# An antibody Fv against a DUF6036 protein, swap by swap

The starting design is an antibody Fv that sits across a largely helical face of a DUF6036 domain-containing protein from Bacillota. All structures and outcomes here are computed predictions, untested by experiment.

Target: MLEYESTIISPKYKERAIKLNKFRYLNVYLLSPEDIIVSKIIRLEQKDIEDIDELIEIADKELINQIIDEVLLRDDLYESKKNQFIKRLPQFKERYYV

Starting design: VH: EVQLQQSGPELVKPGASVKMSCKASGYTYTNFVMHWNKQSHGKSLEWIGYIILKSGKLGYNHKFKGKATLTVDKSSSTAYMDVRTLTSEDSAVYYCGRLFRSPNSYWGQGTTLTVSS VL: DVLMTQTPLSLPVSLGDQASISCRSSQTYPDENFKLLVEWYLQKPGQSPKLLIYKNSNRASGVPDRFSGSGSGTDFTLKISRVEAEDLGVYYCFQSRPSRSTFGGGTKLEIK

The predicted pose of the binder on its target:
Amino acid sequence: MLEYESTIISPKYKERAIKLNKFRYLNVYLLSPEDIIVSKIIRLEQKDIEDIDELIEIADKELINQIIDEVLLRDDLYESKKNQFIKRLPQFKERYYV
Amino acid sequence: EVQLQQSGPELVKPGASVKMSCKASGYTYTNFVMHWNKQSHGKSLEWIGYIILKSGKLGYNHKFKGKATLTVDKSSSTAYMDVRTLTSEDSAVYYCGRLFRSPNSYWGQGTTLTVSS
Amino acid sequence: DVLMTQTPLSLPVSLGDQASISCRSSQTYPDENFKLLVEWYLQKPGQSPKLLIYKNSNRASGVPDRFSGSGSGTDFTLKISRVEAEDLGVYYCFQSRPSRSTFGGGTKLEIK
Repeated sequence: MLEYESTIISPKYKERAIKLNKFRYLNVYLLSPEDIIVSKIIRLEQKDIEDIDELIEIADKELINQIIDEVLLRDDLYESKKNQFIKRLPQFKERYYV
Repeated sequence: EVQLQQSGPELVKPGASVKMSCKASGYTYTNFVMHWNKQSHGKSLEWIGYIILKSGKLGYNHKFKGKATLTVDKSSSTAYMDVRTLTSEDSAVYYCGRLFRSPNSYWGQGTTLTVSS
Repeated sequence: DVLMTQTPLSLPVSLGDQASISCRSSQTYPDENFKLLVEWYLQKPGQSPKLLIYKNSNRASGVPDRFSGSGSGTDFTLKISRVEAEDLGVYYCFQSRPSRSTFGGGTKLEIK
């Protein structure tokens, strides 16, 4: 098992993503800025913070909160990952006015 | 080009209230965080609070809670600040500004408030 | 809640001198992955403040390279390598958080 199905993303990410059609045998999607930002909350290493700092200027903060809620409603995440995500939320929201 | 145009000077009596405005134009930012600041003559800048133009989400310096009230008219991109129960200590220049962590910041020209008997 | 202590309050210099201004925050983020971000502003007499440094060390658009910012944690410094007449005025450090944004008390850079 490759396992990264524990990736912290909304199950609705495809509704916002851009599909890249240059691959004949693969479905490749570009995530929305908001989905990318939420996916980085659990790790928050320096590179992730730099990425979020750049994206937050164009992101819809109400949508970020919606995506956070969608992630929190998943029942297919390992509890340790979900708990780490929840632990990071208050400081993330304070730093970015979310 | 981003511009912040503030309302003109105010001369008011103690005990009154005043409402001043800050109109933002020329911006493309989704997340325009508008800050308000006070500067009494010859004194340092004090932060009053912020309001996000799109959502109306706001926060205050606790010193100004109950003294200042921030609102926004989203359709005109205009932020407002009401200052109530005026005393001479409220005499100051009040600035609106975009002070959010970016290579450019923008300040309004300031609104001079004079509270005098 | 957050206090930004700025020193010195007055900094007399001769043109061409190096100048250094310090700013200390009483708090930072509990999670060490989040770093406090400080901006530096210059206010000349009769003018609105203008941004010099954002995110601790990045120069704003059009700011000469004689200005540099540094620091991390709770201690931050603005340096001017060679003071020019146009640099005179009052310098402020500023940090922003949703309910805890704070200016430092200001440093007046003036001729001896």

H: and L: mark the binder's heavy and light chains, each numbered sequentially; unprefixed residues are the target's.

H:Val33, H:Tyr50, H:Phe100 and L:Pro98 surround Tyr97, while L:Phe34 lies against Leu44, Gln91, Phe92 and Arg95. Salt bridges reach Asp53, Glu57, Arg88 and Glu94. Each mutant is compared with the parent sequence, the best design so far.

## Around Tyr97 and Leu44

H:Tyr50 rests on Tyr97, and H:Lys54 grazes Asp60. Does H:Y50K/H:K54R impair binding?

Result: Yes, predicted binding is impaired. No reliable pose emerges, possibly because Tyr97 loses an aromatic neighbour.

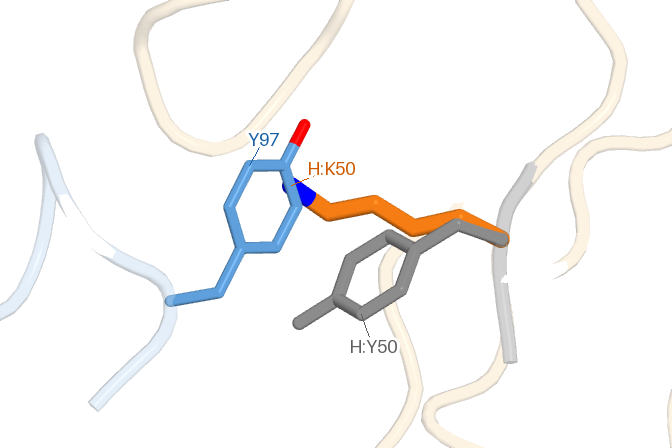
H:Y50K beside Tyr97, overlaid on the parent's pose, with the old side chain gray, the new one orange and target residues blue. Only one of the repeated predictions is pictured each time, with dashes for its possible hydrogen bonds; the text goes by what most predictions agree on, which may be fewer bonds.

H:Thr30 skims Glu57 to Ala59, L:Phe34 covers the Leu44 patch, and L:Ser96 brushes Tyr97. Is complex formation favoured or disfavoured by H:T30S/L:F34S/L:S96A?

Result: Strongly disfavoured in the prediction, with no dependable pose. Losing the phenylalanine's broad packing is the likeliest cause, though it is not isolated.

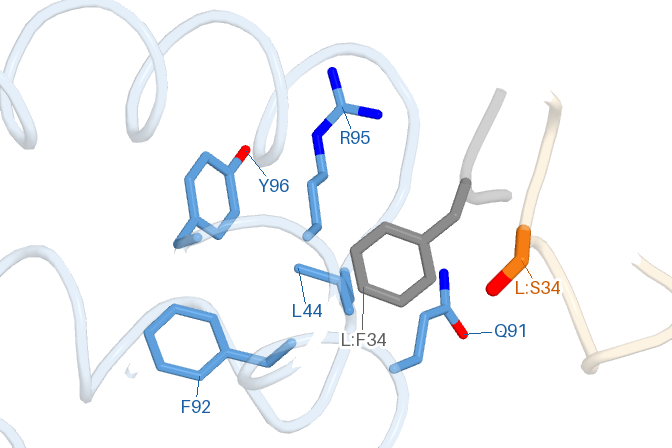
L:F34S among Leu44, Gln91, Phe92 and Arg95.

## CDR-H1 and the Asp60 loop

Next to the lightly engaged H:Thr30, H:Asn31 touches Lys61 and hydrogen-bonds to the Ile56 and Ala59 backbone. How would H:T30K/H:N31S change the interaction?

Result: It is predicted to strengthen it greatly, and this becomes the parent sequence. H:Lys30 lies along Ala59 and Asp60, and H:Ser31 bonds to the Lys61 backbone. H:Ser55 gains Glu62, and L:Lys55 switches from Asp53 to Glu54. Together, a long cation and a small polar residue seem to suit this acidic loop.

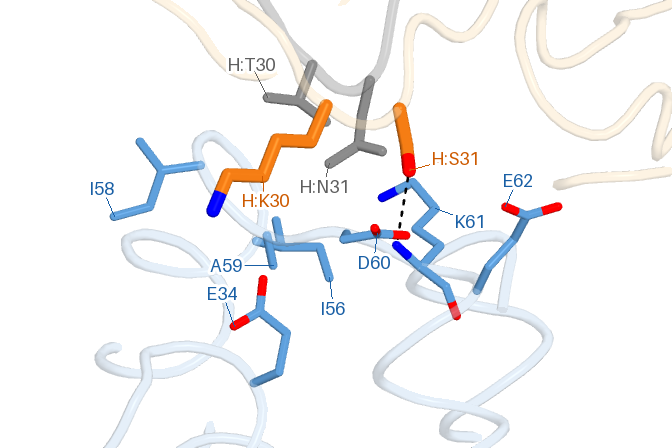
H:T30K/H:N31S beside Ala59, Asp60 and Lys61.

H:Tyr29 only grazes Glu57, while H:Ser31 holds Lys61. Would you keep H:Y29K/H:S31Y or drop it?

Result: Drop it; modelled binding suffers badly. H:Lys29 pairs with Glu57, and H:Tyr31 hydrogen-bonds to Asp60 and Glu62, but H:Lys30 loses Ala59 and H:Ser55 loses Glu62. The swaps may displace their neighbours.

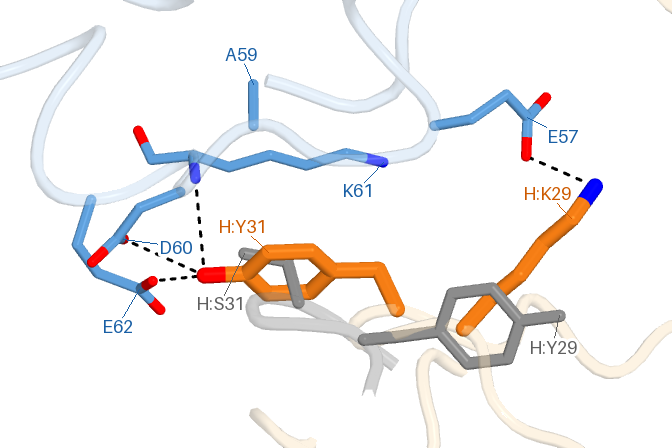
H:Y29K/H:S31Y near Glu57, Asp60 and Glu62.

## From Arg88 across to Glu57

L:Asp31 forms a salt bridge with Arg88 and a backbone hydrogen bond to Gln91; L:Pro98 touches Glu94 and Tyr97. Does L:D31W/L:P98T impair binding?

Result: No, predicted binding improves, and both swaps carry forward. L:Trp31 spreads over Leu44, Arg88 and Gln91, perhaps burying enough surface to outweigh the salt bridge. L:Thr98 keeps proline's partners and gains a backbone bond to Tyr97 as L:Arg97 loses one. L:Lys55 returns to Asp53.

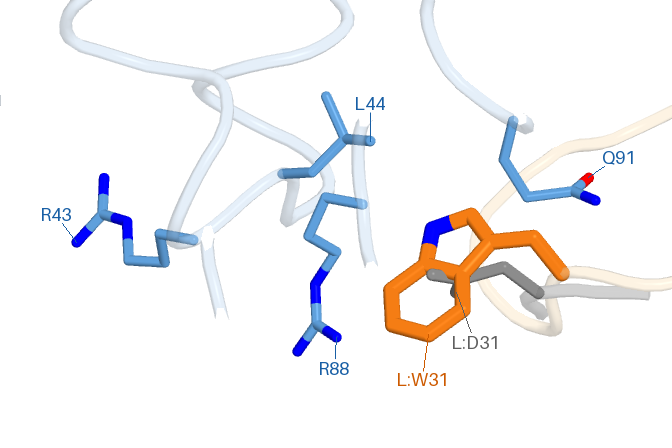
L:D31W beside Leu44, Arg88 and Gln91.

H:Lys30 rests on Ala59 and Asp60, and H:Arg101 bonds to the Arg95 backbone despite their like charges. Does H:K30R/H:R101K favour or disfavour the complex?

Result: It is predicted to disfavour it heavily. H:Arg30 gains salt bridges to Glu34 and Asp60, but H:Lys101 hardly reaches Arg95. The lost backbone bond may matter more than the added charge pairs.

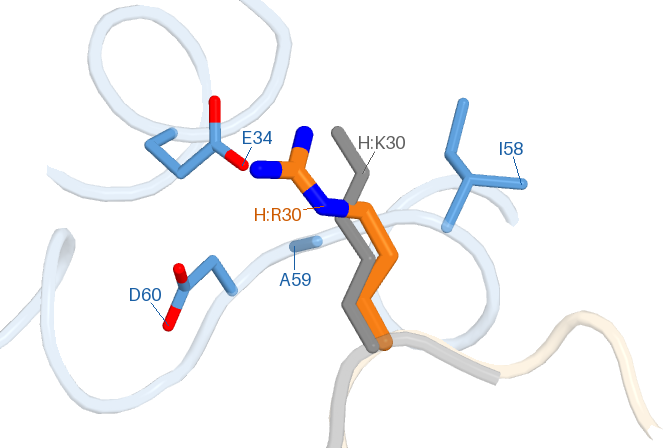
H:K30R near Glu34, Ala59 and Asp60.

H:Ser31 bonds to Lys61, and H:Ser102 brushes Glu57. How would H:S31A/H:S102Y change the interaction?

Result: It would be expected to weaken it sharply, and the pose is uncertain. Alanine lacks the bonding hydroxyl, and tyrosine may crowd Glu57.

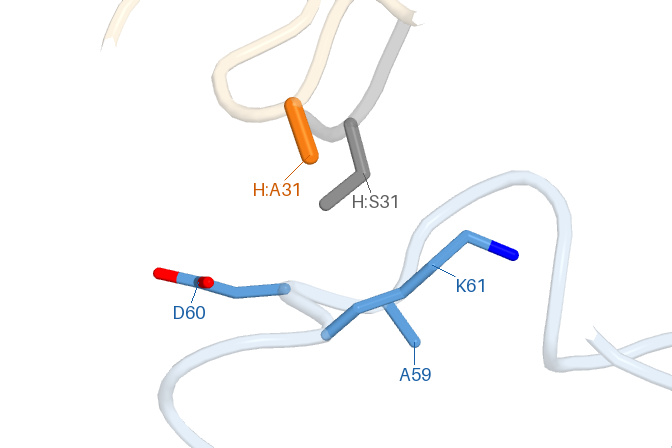
H:S31A overlaid on the parent's pose, near Ala59, Asp60 and Lys61.

## Tyr97 and the heavy-chain loops

H:Lys57 touches Val98, H:Phe100 touches Tyr97, and L:Thr98 contacts Glu94 and Tyr97. Would you keep H:K57Q/H:F100L/L:T98P or drop it?

Result: Keep it; computed binding improves, making this the parent sequence. H:Gln57 bonds to the Tyr97 backbone, while leucine and the restored proline maintain the packing. L:Ser96 and the L:Arg97 backbone gain bonds to Tyr97, though L:Arg100 loses its Glu94 salt bridge. A better fit around Tyr97 plausibly explains the joint gain.

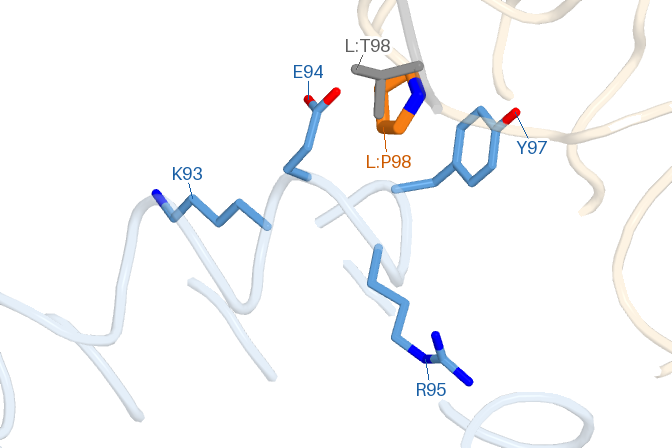
L:T98P beside Glu94 and Tyr97.

H:Val33 meets Tyr97, and H:Lys54 now forms salt bridges with Asp60 and Glu62. Does H:V33M/H:K54Y impair binding?

Result: Yes, severely in the prediction, which finds no convincing pose. Tyrosine cannot replace the charge, and methionine may crowd Tyr97.

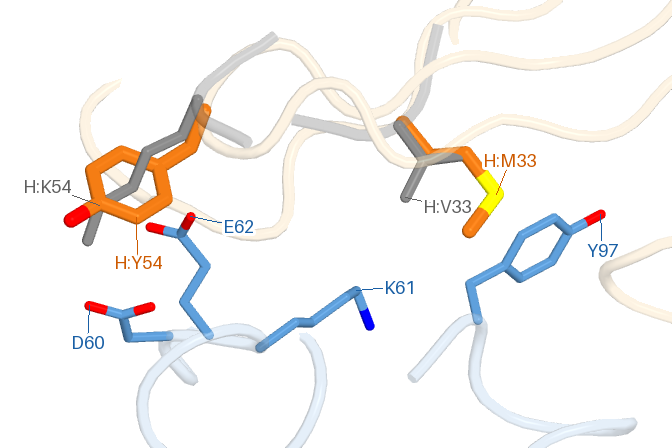
H:V33M/H:K54Y overlaid on the parent's pose, near Asp60, Glu62 and Tyr97.

H:Ser31 bonds to Lys61, and H:Ser102 now bonds to Glu57. Is complex formation favoured or disfavoured by H:S31R/H:S102L?

Result: Strongly disfavoured, as modelled, without a settled pose. Both hydroxyls disappear, and the larger replacements may not fit.

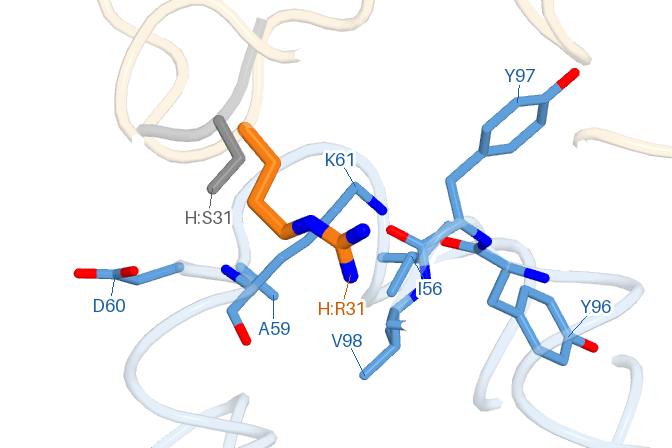
H:S31R overlaid on the parent's pose, near Ile56, Lys61 and Tyr97.

H:Tyr29 skims Glu57, and H:Ser55 sits against Glu62. How would H:Y29F/H:S55Y change the interaction?

Result: It is predicted to weaken it greatly, leaving the placement unclear. A ring may be too bulky beside Glu62, though the hydroxyl of H:Tyr29 could also matter.

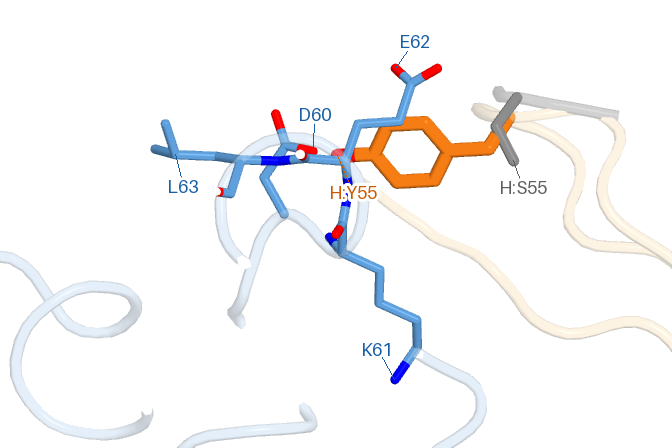
H:S55Y overlaid on the parent's pose, near Asp60 and Glu62.

## Both flanks of the site

H:Lys30 lines the Asp60 loop, H:Gln57 bonds to Tyr97, and L:Trp31 both covers Leu44 and bonds to its backbone. Would you keep H:K30T/H:Q57E/L:W31D or drop it?

Result: Drop it; expected binding falls steeply, with no trustworthy pose. Reduced packing and extra negative charge against an acid-rich surface could both contribute.

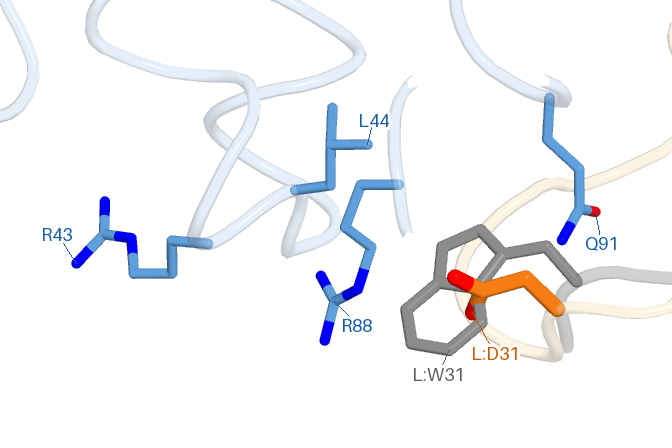
L:W31D near Leu44, Arg88 and Gln91.

H:Lys30 touches Ala59 and Asp60, while H:Gln57 and H:Leu100 engage Tyr97. Does H:K30T/H:Q57K/H:L100Y impair binding?

Result: Yes, modelled binding is impaired. H:Thr30 bonds to the Glu57 and Ile58 backbone, H:Lys57 shifts to Val98, and H:Tyr100 adds Ile56. However, Tyr97 loses its bonds from H:Gln57, L:Ser96 and L:Ser101, and L:Trp31 its bond to Leu44, which probably outweighs those gains.

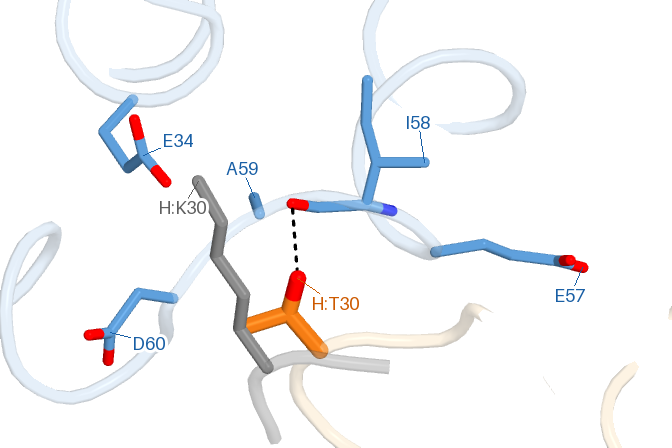
H:K30T beside Glu57, Ile58, Ala59 and Asp60.

## The light chain and CDR-H3

H:Ser102 bonds to Glu57, and L:Tyr29 leans on Arg95. Does H:S102P/L:Y29V favour or disfavour the complex?

Result: The computed complex is heavily disfavoured, and its pose is unresolved. Proline may distort CDR-H3, while valine offers Arg95 less surface.

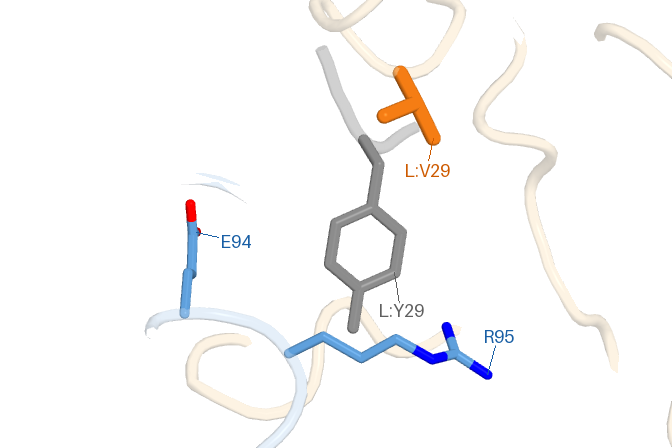
L:Y29V beside Glu94 and Arg95.

L:Ser96 hydrogen-bonds to Tyr97, and L:Pro98 nestles against Glu94 and Tyr97. How would L:S96W/L:P98Y change the interaction?

Result: The prediction is a far weaker interaction, with no reliable placement. Two large rings probably overfill the space around Tyr97.

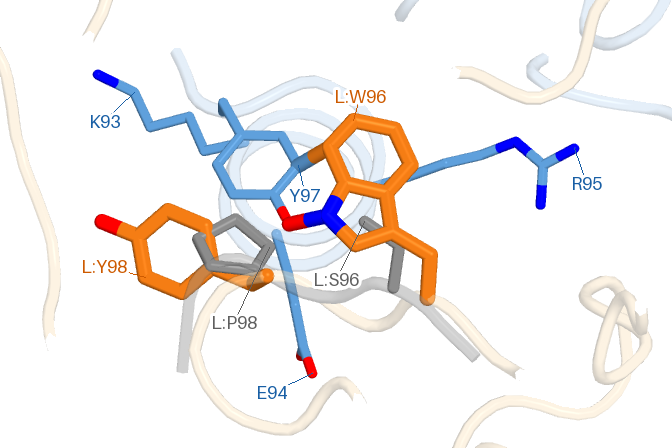
L:S96W/L:P98Y near Glu94 and Tyr97.

H:Lys30 meets Asp60, H:Arg101 bonds to Arg95, and L:Trp31 covers Leu44. Would you keep H:K30F/H:R101D/L:W31L or drop it?

Result: Drop it; predicted binding suffers greatly, and no clear pose appears. Aspartate complements the charge of Arg95 but cannot donate arginine's hydrogen bond. The other swaps may share the blame.

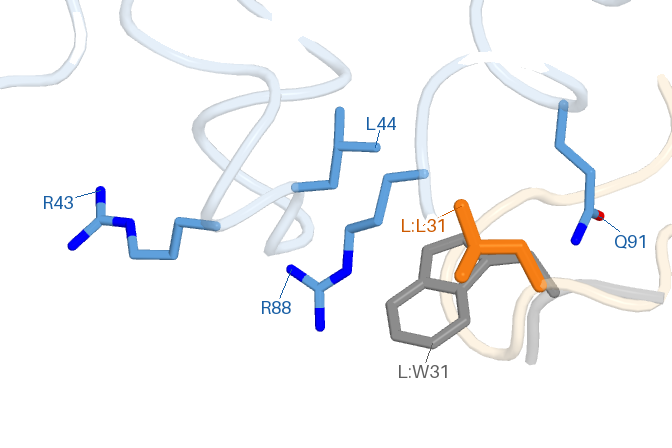
L:W31L beside Leu44, Arg88 and Gln91.

H:Ser102 and L:Ser99 hydrogen-bond to Glu57 and Glu94, respectively. Does H:S102N/L:S99G impair binding?

Result: Yes, computed binding drops sharply. H:Asn102 keeps the Glu57 bond, but L:Gly99 makes no lasting contact. L:Ser96 and L:Arg97 lose their Tyr97 bonds, and Arg95 trades L:Tyr29 for L:Pro98. Glycine may loosen CDR-L3.

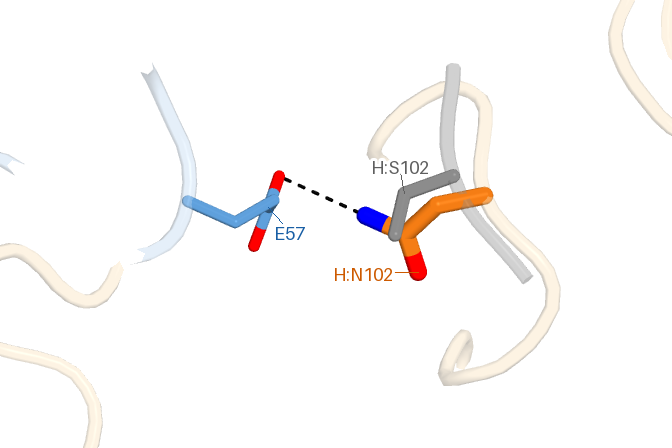
H:S102N beside Glu57.

L:Trp31 spans Leu44, Arg88 and Gln91, and L:Ser99 holds Glu94. Is complex formation favoured or disfavoured by L:W31D/L:S99L?

Result: Strongly disfavoured in the prediction. L:Asp31 regains the Arg88 salt bridge and H:Lys30 pairs with Glu34, but L:Leu99 finds no stable partner. L:Asn33 loses its Leu44 bond, and L:Ser96 and L:Arg97 again lose theirs to Tyr97, suggesting that L:Ser99 helps organise its loop.

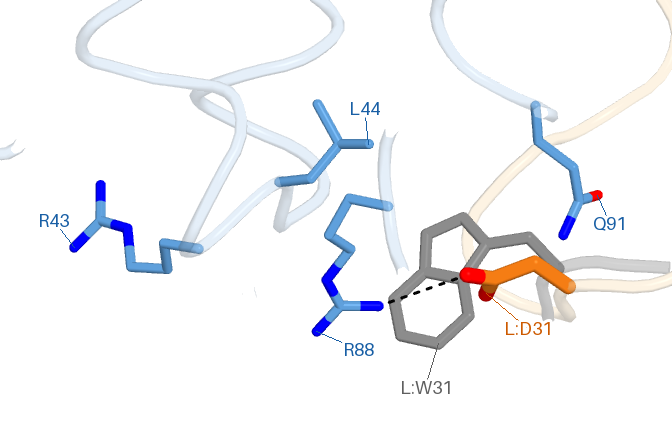
L:W31D among Arg43, Leu44, Arg88 and Gln91.

## The whole interface

The best design is the H:K57Q/H:F100L/L:T98P mutant, which differs from the start by H:T30K/H:N31S/H:K57Q/H:F100L/L:D31W. Its predicted binding is far better than the start's, with moderate confidence in the interface.

Final design: VH: EVQLQQSGPELVKPGASVKMSCKASGYTYKSFVMHWNKQSHGKSLEWIGYIILKSGQLGYNHKFKGKATLTVDKSSSTAYMDVRTLTSEDSAVYYCGRLLRSPNSYWGQGTTLTVSS VL: DVLMTQTPLSLPVSLGDQASISCRSSQTYPWENFKLLVEWYLQKPGQSPKLLIYKNSNRASGVPDRFSGSGSGTDFTLKISRVEAEDLGVYYCFQSRPSRSTFGGGTKLEIK

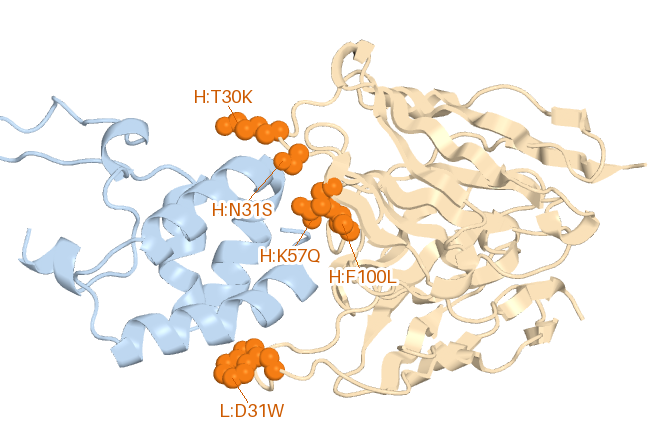
The final complex, with the target pale blue, the binder pale orange and changed side chains as orange spheres.

Every mutant combines swaps, so preferences at single positions are inferences. The predictions favour enclosing Tyr97 with packing from H:Val33, H:Tyr50, H:Leu100 and L:Pro98, plus hydrogen bonds from neutral H:Gln57, L:Ser96 and L:Ser101. They favour aromatics at L:Tyr29, L:Trp31 and L:Phe34 over the patch between Leu44 and Arg95, with H:Arg101 reaching the Arg95 backbone.

Along the acidic stretch from Glu57 to Glu62, they favour positive side chains at H:Lys30, H:Lys54 and H:Arg98, alongside small polar ones at H:Ser31, H:Ser55 and H:Ser102. L:Ser99 similarly suits Glu94. They argue against enlarging these serines or removing their hydroxyls, shrinking the aromatics, and adding salt bridges at the expense of existing packing and hydrogen bonds.